Engineer: The target is bacterial small ribosomal subunit protein bS16.

Target sequence: MSVKIRLKRMGSKKRPFYRMVVADERAPRDGRYIEEIGYYNPLTKDLKLDNEKAQSWIGNGAQPTDTARALLKKSGAIN

Starting nanobody, numbered sequentially along the chain: QVQLQESGGGLVQPGGSLRLSCAASGFTGDIYVMSWVRQAPGEGREWVSVIRAEDDSTYYVDSVKGRFTIARDNVKNTLYLLMDSLKSDDTAVYYCAKGVRESSGKYVFYWGQGTQVTVSS

Co-folded model of the target and the binder:
């Protein structure tokens, strides 16, 4: 079994907001998570990720989803 | 020198209980996550339970919810896993793993040596 770094949809109504989280690969997208990395607001483009924490989890086997990977590259956590 | 040592494993019948302990010493950074991770023979690691140091919130993998309880004793610097209603699928080596934010800003995981839990009749 492995863990993923992925986006968890937050927010209310029609205003999406995402937390980037570490979660079990089999867990529901919007379920409980192991750890929090940061957040992304697609409406304002506000992106704040803890790059060092993300790198540590990746080094311990966490695999980013495609959408999380793109944000981690934008934040400078990965290449 | 950072050391994590697990204890409390053993052989137990299905439906039985065990309490795992993880004694920690030598930490100089800020522990941000404390966890129990298990690995059954021929399988990958599974994060079983976590306490987040920021707010003491907990995580349990779905297969152990309602049966396992994670706890810590800040005075003794010890992490526990109380395991009830044990099943054969819980058979694994259980590791204590702690994430530390060092003063350098680096995040590092430290791992214990593991304690064997075997559930069989």
């Amino acid at each position: 079994m492995s863990v993923k770094i992925r986006l968890k949809r937050m927010g209310s109504k029609k205003r999406p907001f995402y937390r980037m989280v570490v979660a079990d690969e089999r867990a529901p997208r919007d379920g409980r998570y192991i750890e929090e990395i940061g957040y992304y607001n697609p409406l304002t483009k506000d992106l704040k990720l803890d790059n060092e924490k993300a790198q540590s989890w990746i080094g311990n086997g966490a695999q980013p989803t495609d959408t999380a990977r793109a944000l981690l590259k934008k934040s400078g956590a990965i290449n | 020198q950072v050391q994590l040592q697990e204890s409390g494993g053993g052989l137990v019948q299905p439906g039985g209980s065990l309490r795992l302990s993880c004694a920690a010493s030598g930490f100089t950074g800020d522990i941000y996550v404390m966890s129990w991770v298990r690995q059954a023979p021929g399988e990958g690691r599974e994060w079983v339970s976590v306490i987040r140091a920021e707010d003491d919130s907990t995580y349990y993998v779905d297969s152990v919810k309602g049966r396992f309880t994670i706890a810590r004793d800040n005075v003794k610097n010890t992490l526990y896993l109380l395991m009830d209603s044990l099943k054969s699928d819980d058979t694994a080596v259980y590791y204590c793993a702690k994430g530390v934010r060092e003063s350098s800003g680096k995040y590092v995981f430290y791992w214990g040596q593991g304690t064997q839990v075997t559930v069989s009749s």

Analyst: All structures and binding outcomes here are predictions, with no measurements behind them.

Engineer: The first round changes binder Val50 to Trp, Arg52 to Asn, Thr58 to Gln and Tyr107 to His. Is that a gain-of-affinity combination?

Analyst: No, it reduces predicted affinity. In the parent sequence, Val50 rests against target Ile34, Arg52 hydrogen-bonds to the backbone of target Tyr33 and Ile34, and Thr58 grazes target Arg32. Tyr107 engages target Asp50, Glu52, Lys53 and Ser56. The variant cannot be placed reliably, and no single change can be blamed.

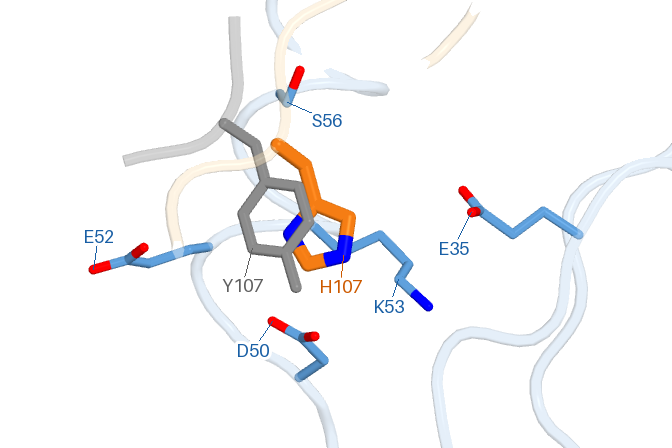
Binder Tyr107 to His, with the old side chain gray, the new one orange, and target residues including Asp50, Glu52 and Lys53 blue. In every panel, a dashed line is a polar contact in that particular model; the description keeps to bonds found in a majority of the models.

Engineer: Classify the binder variant with Gly105 to Asp, Tyr107 to Asp and Phe109 to Leu as affinity-enhancing, affinity-reducing or neutral.

Analyst: Affinity-reducing, as modelled, with no dependable binding arrangement. It gives up the Tyr107 ring and the Phe109 ring, which lies against target Trp57 and Asn60. Both new aspartates might also be repelled by target Glu52.

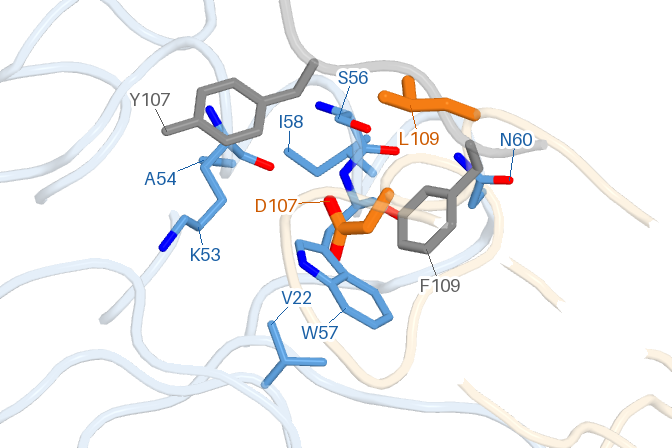
Binder Tyr107 to Asp and Phe109 to Leu, overlaid on the earlier pose near target Lys53, Ser56, Trp57 and Asn60.

Engineer: If the binder carried Tyr32 to His, Val50 to Phe, Arg52 to Tyr and Lys106 to Tyr, would binding get stronger?

Analyst: No, it is predicted to weaken instead. Tyr32 originally lies against target Glu35 and Lys53, while Lys106 only brushes target Glu52. Rings at binder positions 50 and 52 could crowd target Ile34, but the variant's placement is too uncertain to tell.

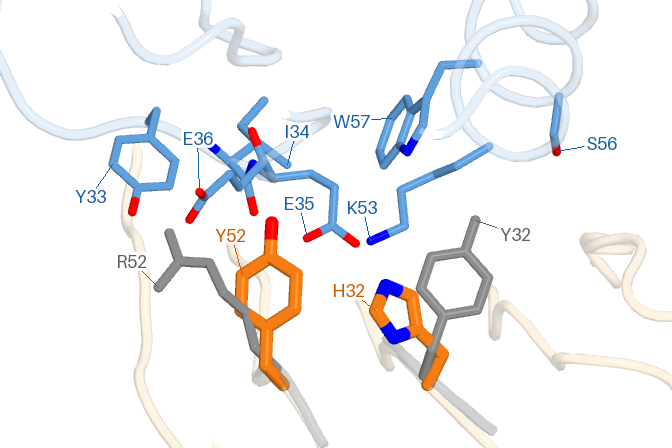
Binder Arg52 to Tyr and Tyr32 to His, overlaid on the earlier pose near target Tyr33, Ile34, Glu35 and Lys53.

Engineer: Would you expect binder Phe109 to Arg alone to destabilise the complex?

Analyst: Yes, the complex is expected to be less stable, and no clear pose emerges. This CDR3 phenylalanine covers target Trp57 and Asn60, on a helix. A flexible, charged side chain is probably a poor substitute for its flat, nonpolar face.

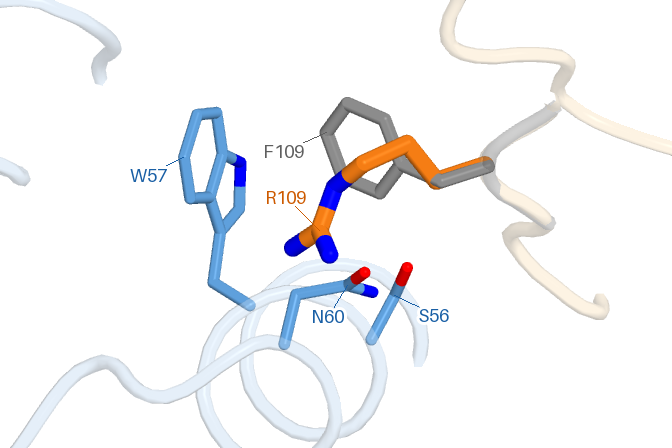
Binder Phe109 to Arg, overlaid on the earlier pose beside target Ser56, Trp57 and Asn60.

Engineer: In which direction does Val33 to Arg, in the binder's CDR1, push binding?

Analyst: Sharply upward, in the prediction. Valine scarcely reaches target Glu35, whereas arginine forms a salt bridge with it and lies against target Trp57. Binder Tyr32 also gains a hydrogen bond to that glutamate. Length and positive charge seem to turn an underused position into an anchor. Arg33 joins the parent sequence.

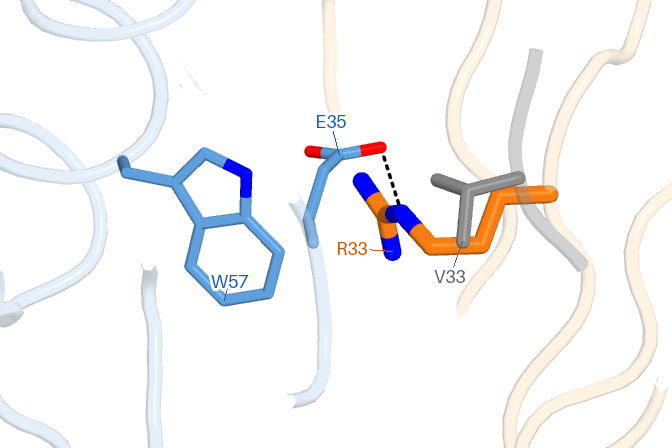
Binder Val33 to Arg with target Glu35 and Trp57.

Engineer: Do binder Arg33 to Asp, Tyr59 to Asp and Phe109 to Val bring about stronger binding than that of the new parent sequence?

Analyst: No, computed binding weakens greatly, leaving no trustworthy pose. An acid replaces the salt-bridge partner of target Glu35, probably turning attraction into repulsion. The Phe109 ring goes too, as does the Tyr59 ring that rests on target Tyr33 and Ile34, so the cost may be shared.

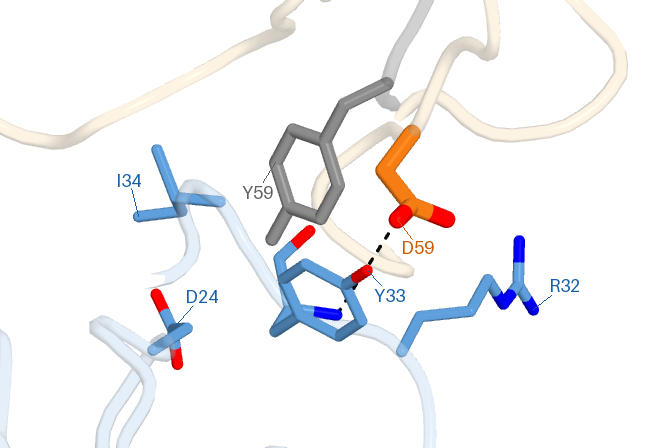
Binder Tyr59 to Asp with target Asp24, Arg32, Tyr33 and Ile34.

Engineer: Is Gly99 to Leu, in the binder's CDR3, a gain-of-affinity substitution?

Analyst: No, it greatly reduces predicted affinity. The glycine has no lasting target contact and the variant has no reliable placement, so contacts do not explain the loss. In this sequence, the loop may struggle to accommodate a bulky side chain.

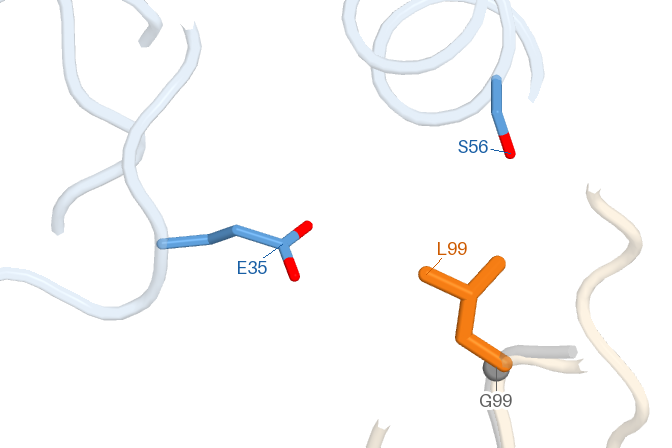
Binder Gly99 to Leu, overlaid on the earlier pose near target Glu35 and Ser56.

Engineer: How would you classify Arg52 to Met, in the binder's CDR2?

Analyst: Affinity-reducing, by prediction. Arginine hydrogen-bonds to the backbone of target Ile34. Methionine's side chain cannot donate that bond and settles against target Glu35. The binder shifts, gaining contacts with target Ser56 and Asn60 but losing others, including the bond from binder Tyr107 to target Asp50. Arg52 may therefore help hold the binder in register.

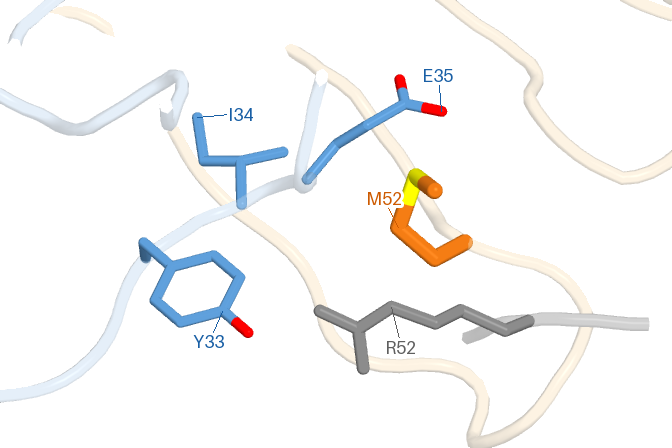
Binder Arg52 to Met with target Tyr33, Ile34 and Glu35.

Engineer: If the binder carried Tyr32 to Trp, Asp56 to Gly, Ser57 to Tyr and Gly99 to Leu, would binding get stronger?

Analyst: Yes, modelled binding gets stronger, and all four enter the parent sequence. Trp32 keeps a hydrogen bond to target Glu35 and leans on target Lys53. From previously unengaged positions, Tyr57 hydrogen-bonds to target Arg32 and Leu99 meets target Trp57. Binder position 56 stays out of steady contact. Since Leu99 alone is harmful, its value apparently depends on the accompanying changes, though this round cannot say which.

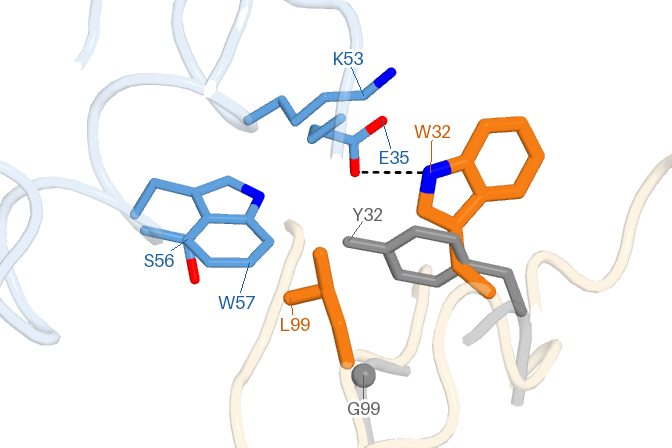
Binder Tyr32 to Trp and Gly99 to Leu with target Glu35, Lys53, Ser56 and Trp57.

Engineer: Would you expect Gly105 to Asp, in the binder's CDR3, to destabilise the complex?

Analyst: Yes, it is predicted to be far less stable. Either residue only skims target Glu52. Elsewhere, binder Tyr59 gains contact with target Asp24, but packing is lost between binder Trp32 and target Lys53, and between binder Trp47 and target Ile34. Charge repulsion or lost glycine flexibility could be unsettling the wider interface.

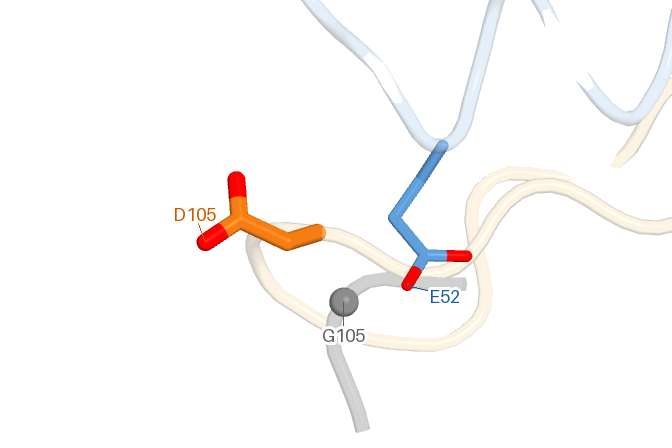
Binder Gly105 to Asp beside target Glu52.

Engineer: In which direction do binder Trp32 to Tyr, Gly56 to Asp and Tyr57 to Phe push binding?

Analyst: Steeply downward, as computed. Tyr32 still lies against target Lys53, but hydrogen-bonds to it in place of target Glu35. Phe57, lacking a hydroxyl, touches target Arg32 without the hydrogen bond. Leu99 remains, so this fits the idea that it needs its companions, without separating their roles.

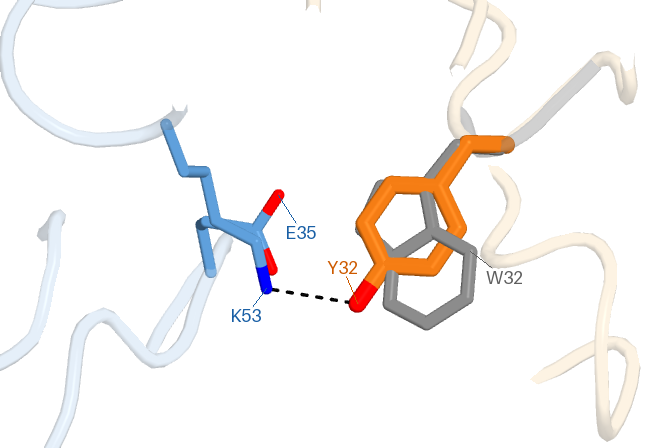
Binder Trp32 to Tyr with target Glu35 and Lys53.

Engineer: Does Thr58 to Trp, in the binder's CDR2, bring about stronger binding than that of the parent sequence?

Analyst: No, predicted binding is much weaker. Threonine hardly meets target Arg32, while tryptophan bonds to it through its own backbone, and its neighbours gain contacts with target Tyr33. However, binder Trp32 loses its hold on target Glu35 and Lys53, and binder Arg33 loses a bond to the backbone of target Ile34. The CDR2 gains seem to come at CDR1's expense.

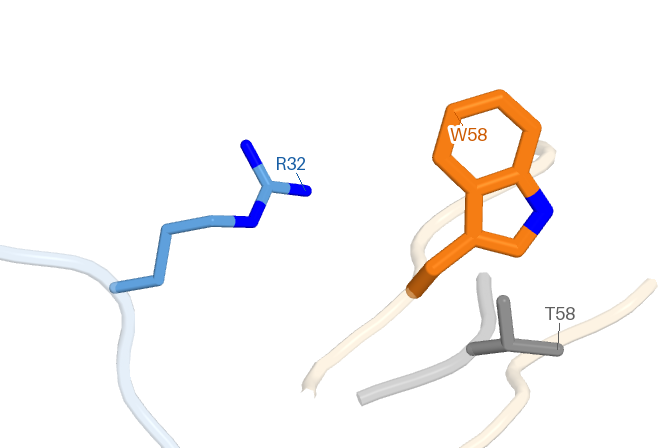
Binder Thr58 to Trp beside target Arg32.

Engineer: Is Lys106 to His, in the binder's CDR3, a gain-of-affinity substitution?

Analyst: No, modelled affinity falls a long way. Histidine hydrogen-bonds to target Glu52, which lysine only brushes, so the contacts do not account for the drop. Lysine's positive charge may matter near this acidic residue even without close contact.

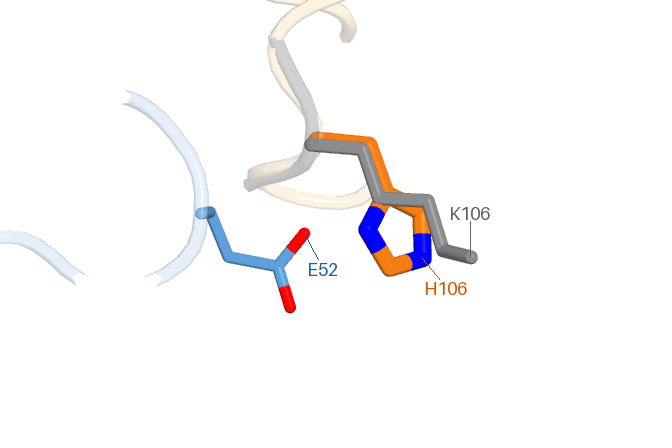
Binder Lys106 to His beside target Glu52.

Engineer: Classify binder Phe109 to Leu on its own: enhancing, reducing or neutral?

Analyst: Strongly affinity-reducing, in the prediction. Phenylalanine spans target Ser56, Trp57 and Asn60, and the leucine variant finds no convincing pose. Leucine is nonpolar too, which suggests that this site needs the ring's size or shape as well.

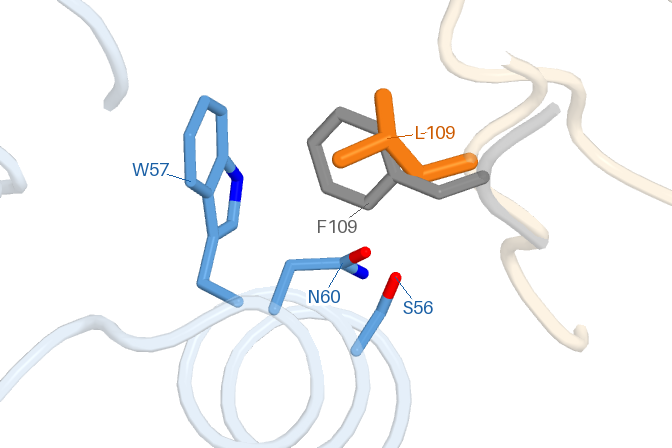
Binder Phe109 to Leu with target Ser56, Trp57 and Asn60.

Engineer: If the binder carried Met34 to Glu, Ala53 to Ser and Ser104 to Asp, one in each CDR, would binding get stronger?

Analyst: Yes, it is predicted to strengthen, and all three join the parent sequence. None of these positions contacts the target steadily, before or after. Binder Arg33 gains packing against target Glu35 while losing its bond to the backbone of target Ile34, and binder Tyr59 regains target Tyr33. The effect may be indirect, through loop shape, but the contacts leave it unexplained.

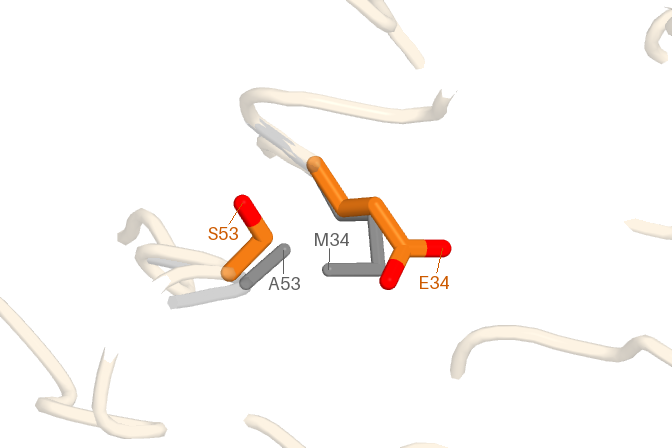
Binder Met34 to Glu and Ala53 to Ser, with no target residue near enough to draw.

Engineer: Would you expect binder Arg33 to Tyr, Leu99 to Asp, Val108 to Ser and Phe109 to Asn to destabilise the complex?

Analyst: Yes, severe destabilisation is expected, with no settled pose. Tyrosine cannot keep the salt bridge to target Glu35, and polar residues replace Leu99 and Phe109, both partners of target Trp57. Val108 only grazes target Ser56, though its share cannot be separated from the rest.

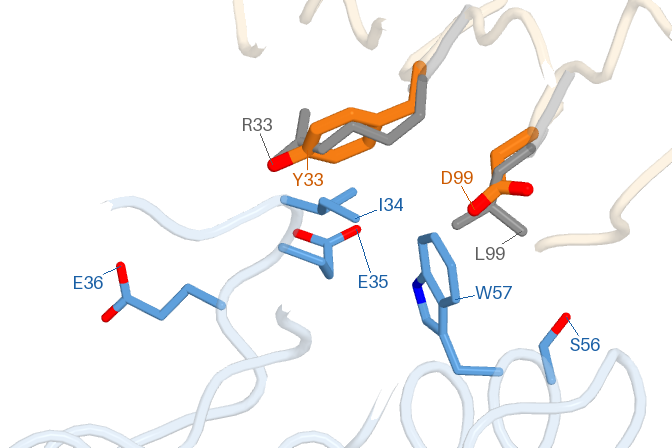
Binder Arg33 to Tyr and Leu99 to Asp, overlaid on the earlier pose near target Glu35, Ser56 and Trp57.

Engineer: In which direction does binder Tyr107 to Lys push binding?

Analyst: Far downward, by prediction. Tyrosine hydrogen-bonds to target Asp50 and lies along target Glu52 and Lys53. Lysine still touches target Lys53, but brings like charges together, which probably adds to the cost of losing the ring. The binder shifts, and its Trp32 loses target Glu35 and Lys53.

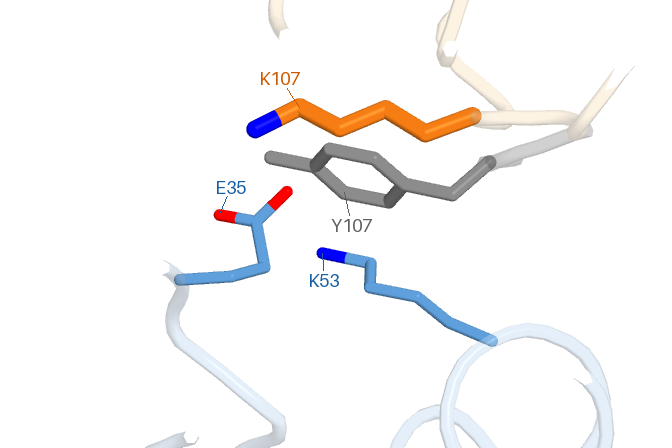
Binder Tyr107 to Lys, with the old binder overlaid on the new pose near target Glu35 and Lys53.

Engineer: Which design comes out best overall?

Analyst: The one from round fifteen, predicted to bind far better than the start. It carries Tyr32 to Trp, Val33 to Arg, Met34 to Glu, Ala53 to Ser, Asp56 to Gly, Ser57 to Tyr, Gly99 to Leu and Ser104 to Asp, and its interface is modelled with confidence.

Final sequence: QVQLQESGGGLVQPGGSLRLSCAASGFTGDIWRESWVRQAPGEGREWVSVIRSEDGYTYYVDSVKGRFTIARDNVKNTLYLLMDSLKSDDTAVYYCAKLVRESDGKYVFYWGQGTQVTVSS

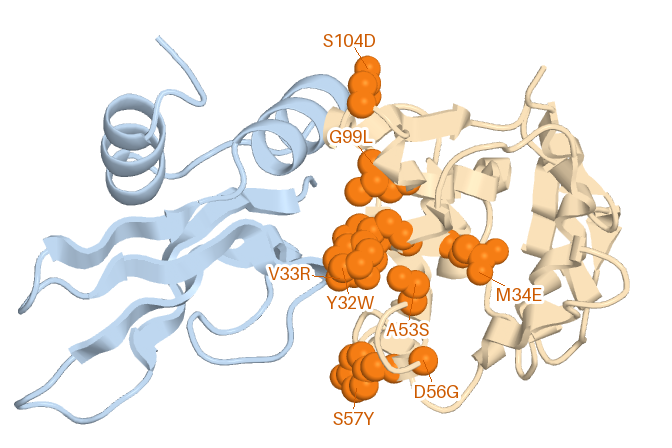
The whole final complex, with the target pale blue, the binder pale orange and side chains that differ from the start as orange spheres.

Engineer: What does this target want from a binder?

Analyst: The predictions favor a long, positive side chain at binder position 33, where arginine pairs with target Glu35. They also favor aromatic rings along the target helix: Phe109 against target Trp57 and Asn60, and Tyr107 against target Glu52 and Lys53, with a hydrogen bond to target Asp50. At binder position 52, they favor arginine, which can donate hydrogen bonds to the target backbone around Tyr33 and Ile34.

Binder Trp32, Gly56, Tyr57 and Leu99 are supported only as a group, as are Glu34, Ser53 and Asp104. The final model also uses binder Trp47, Val50 and Tyr59 to cover target Ile34, and framework Glu46 and Asp62 to form salt bridges with target Arg26 and Arg32, though no round isolates their value.

The predictions disfavor replacing the rings at binder positions 107 and 109 with the alternatives tried, and introducing Leu99 alone. They also disfavor binder Asp105, Trp58 and His106, even though each of those variants gains a hydrogen bond. A new contact seems worthwhile only when the existing packing and charge pairing largely survive.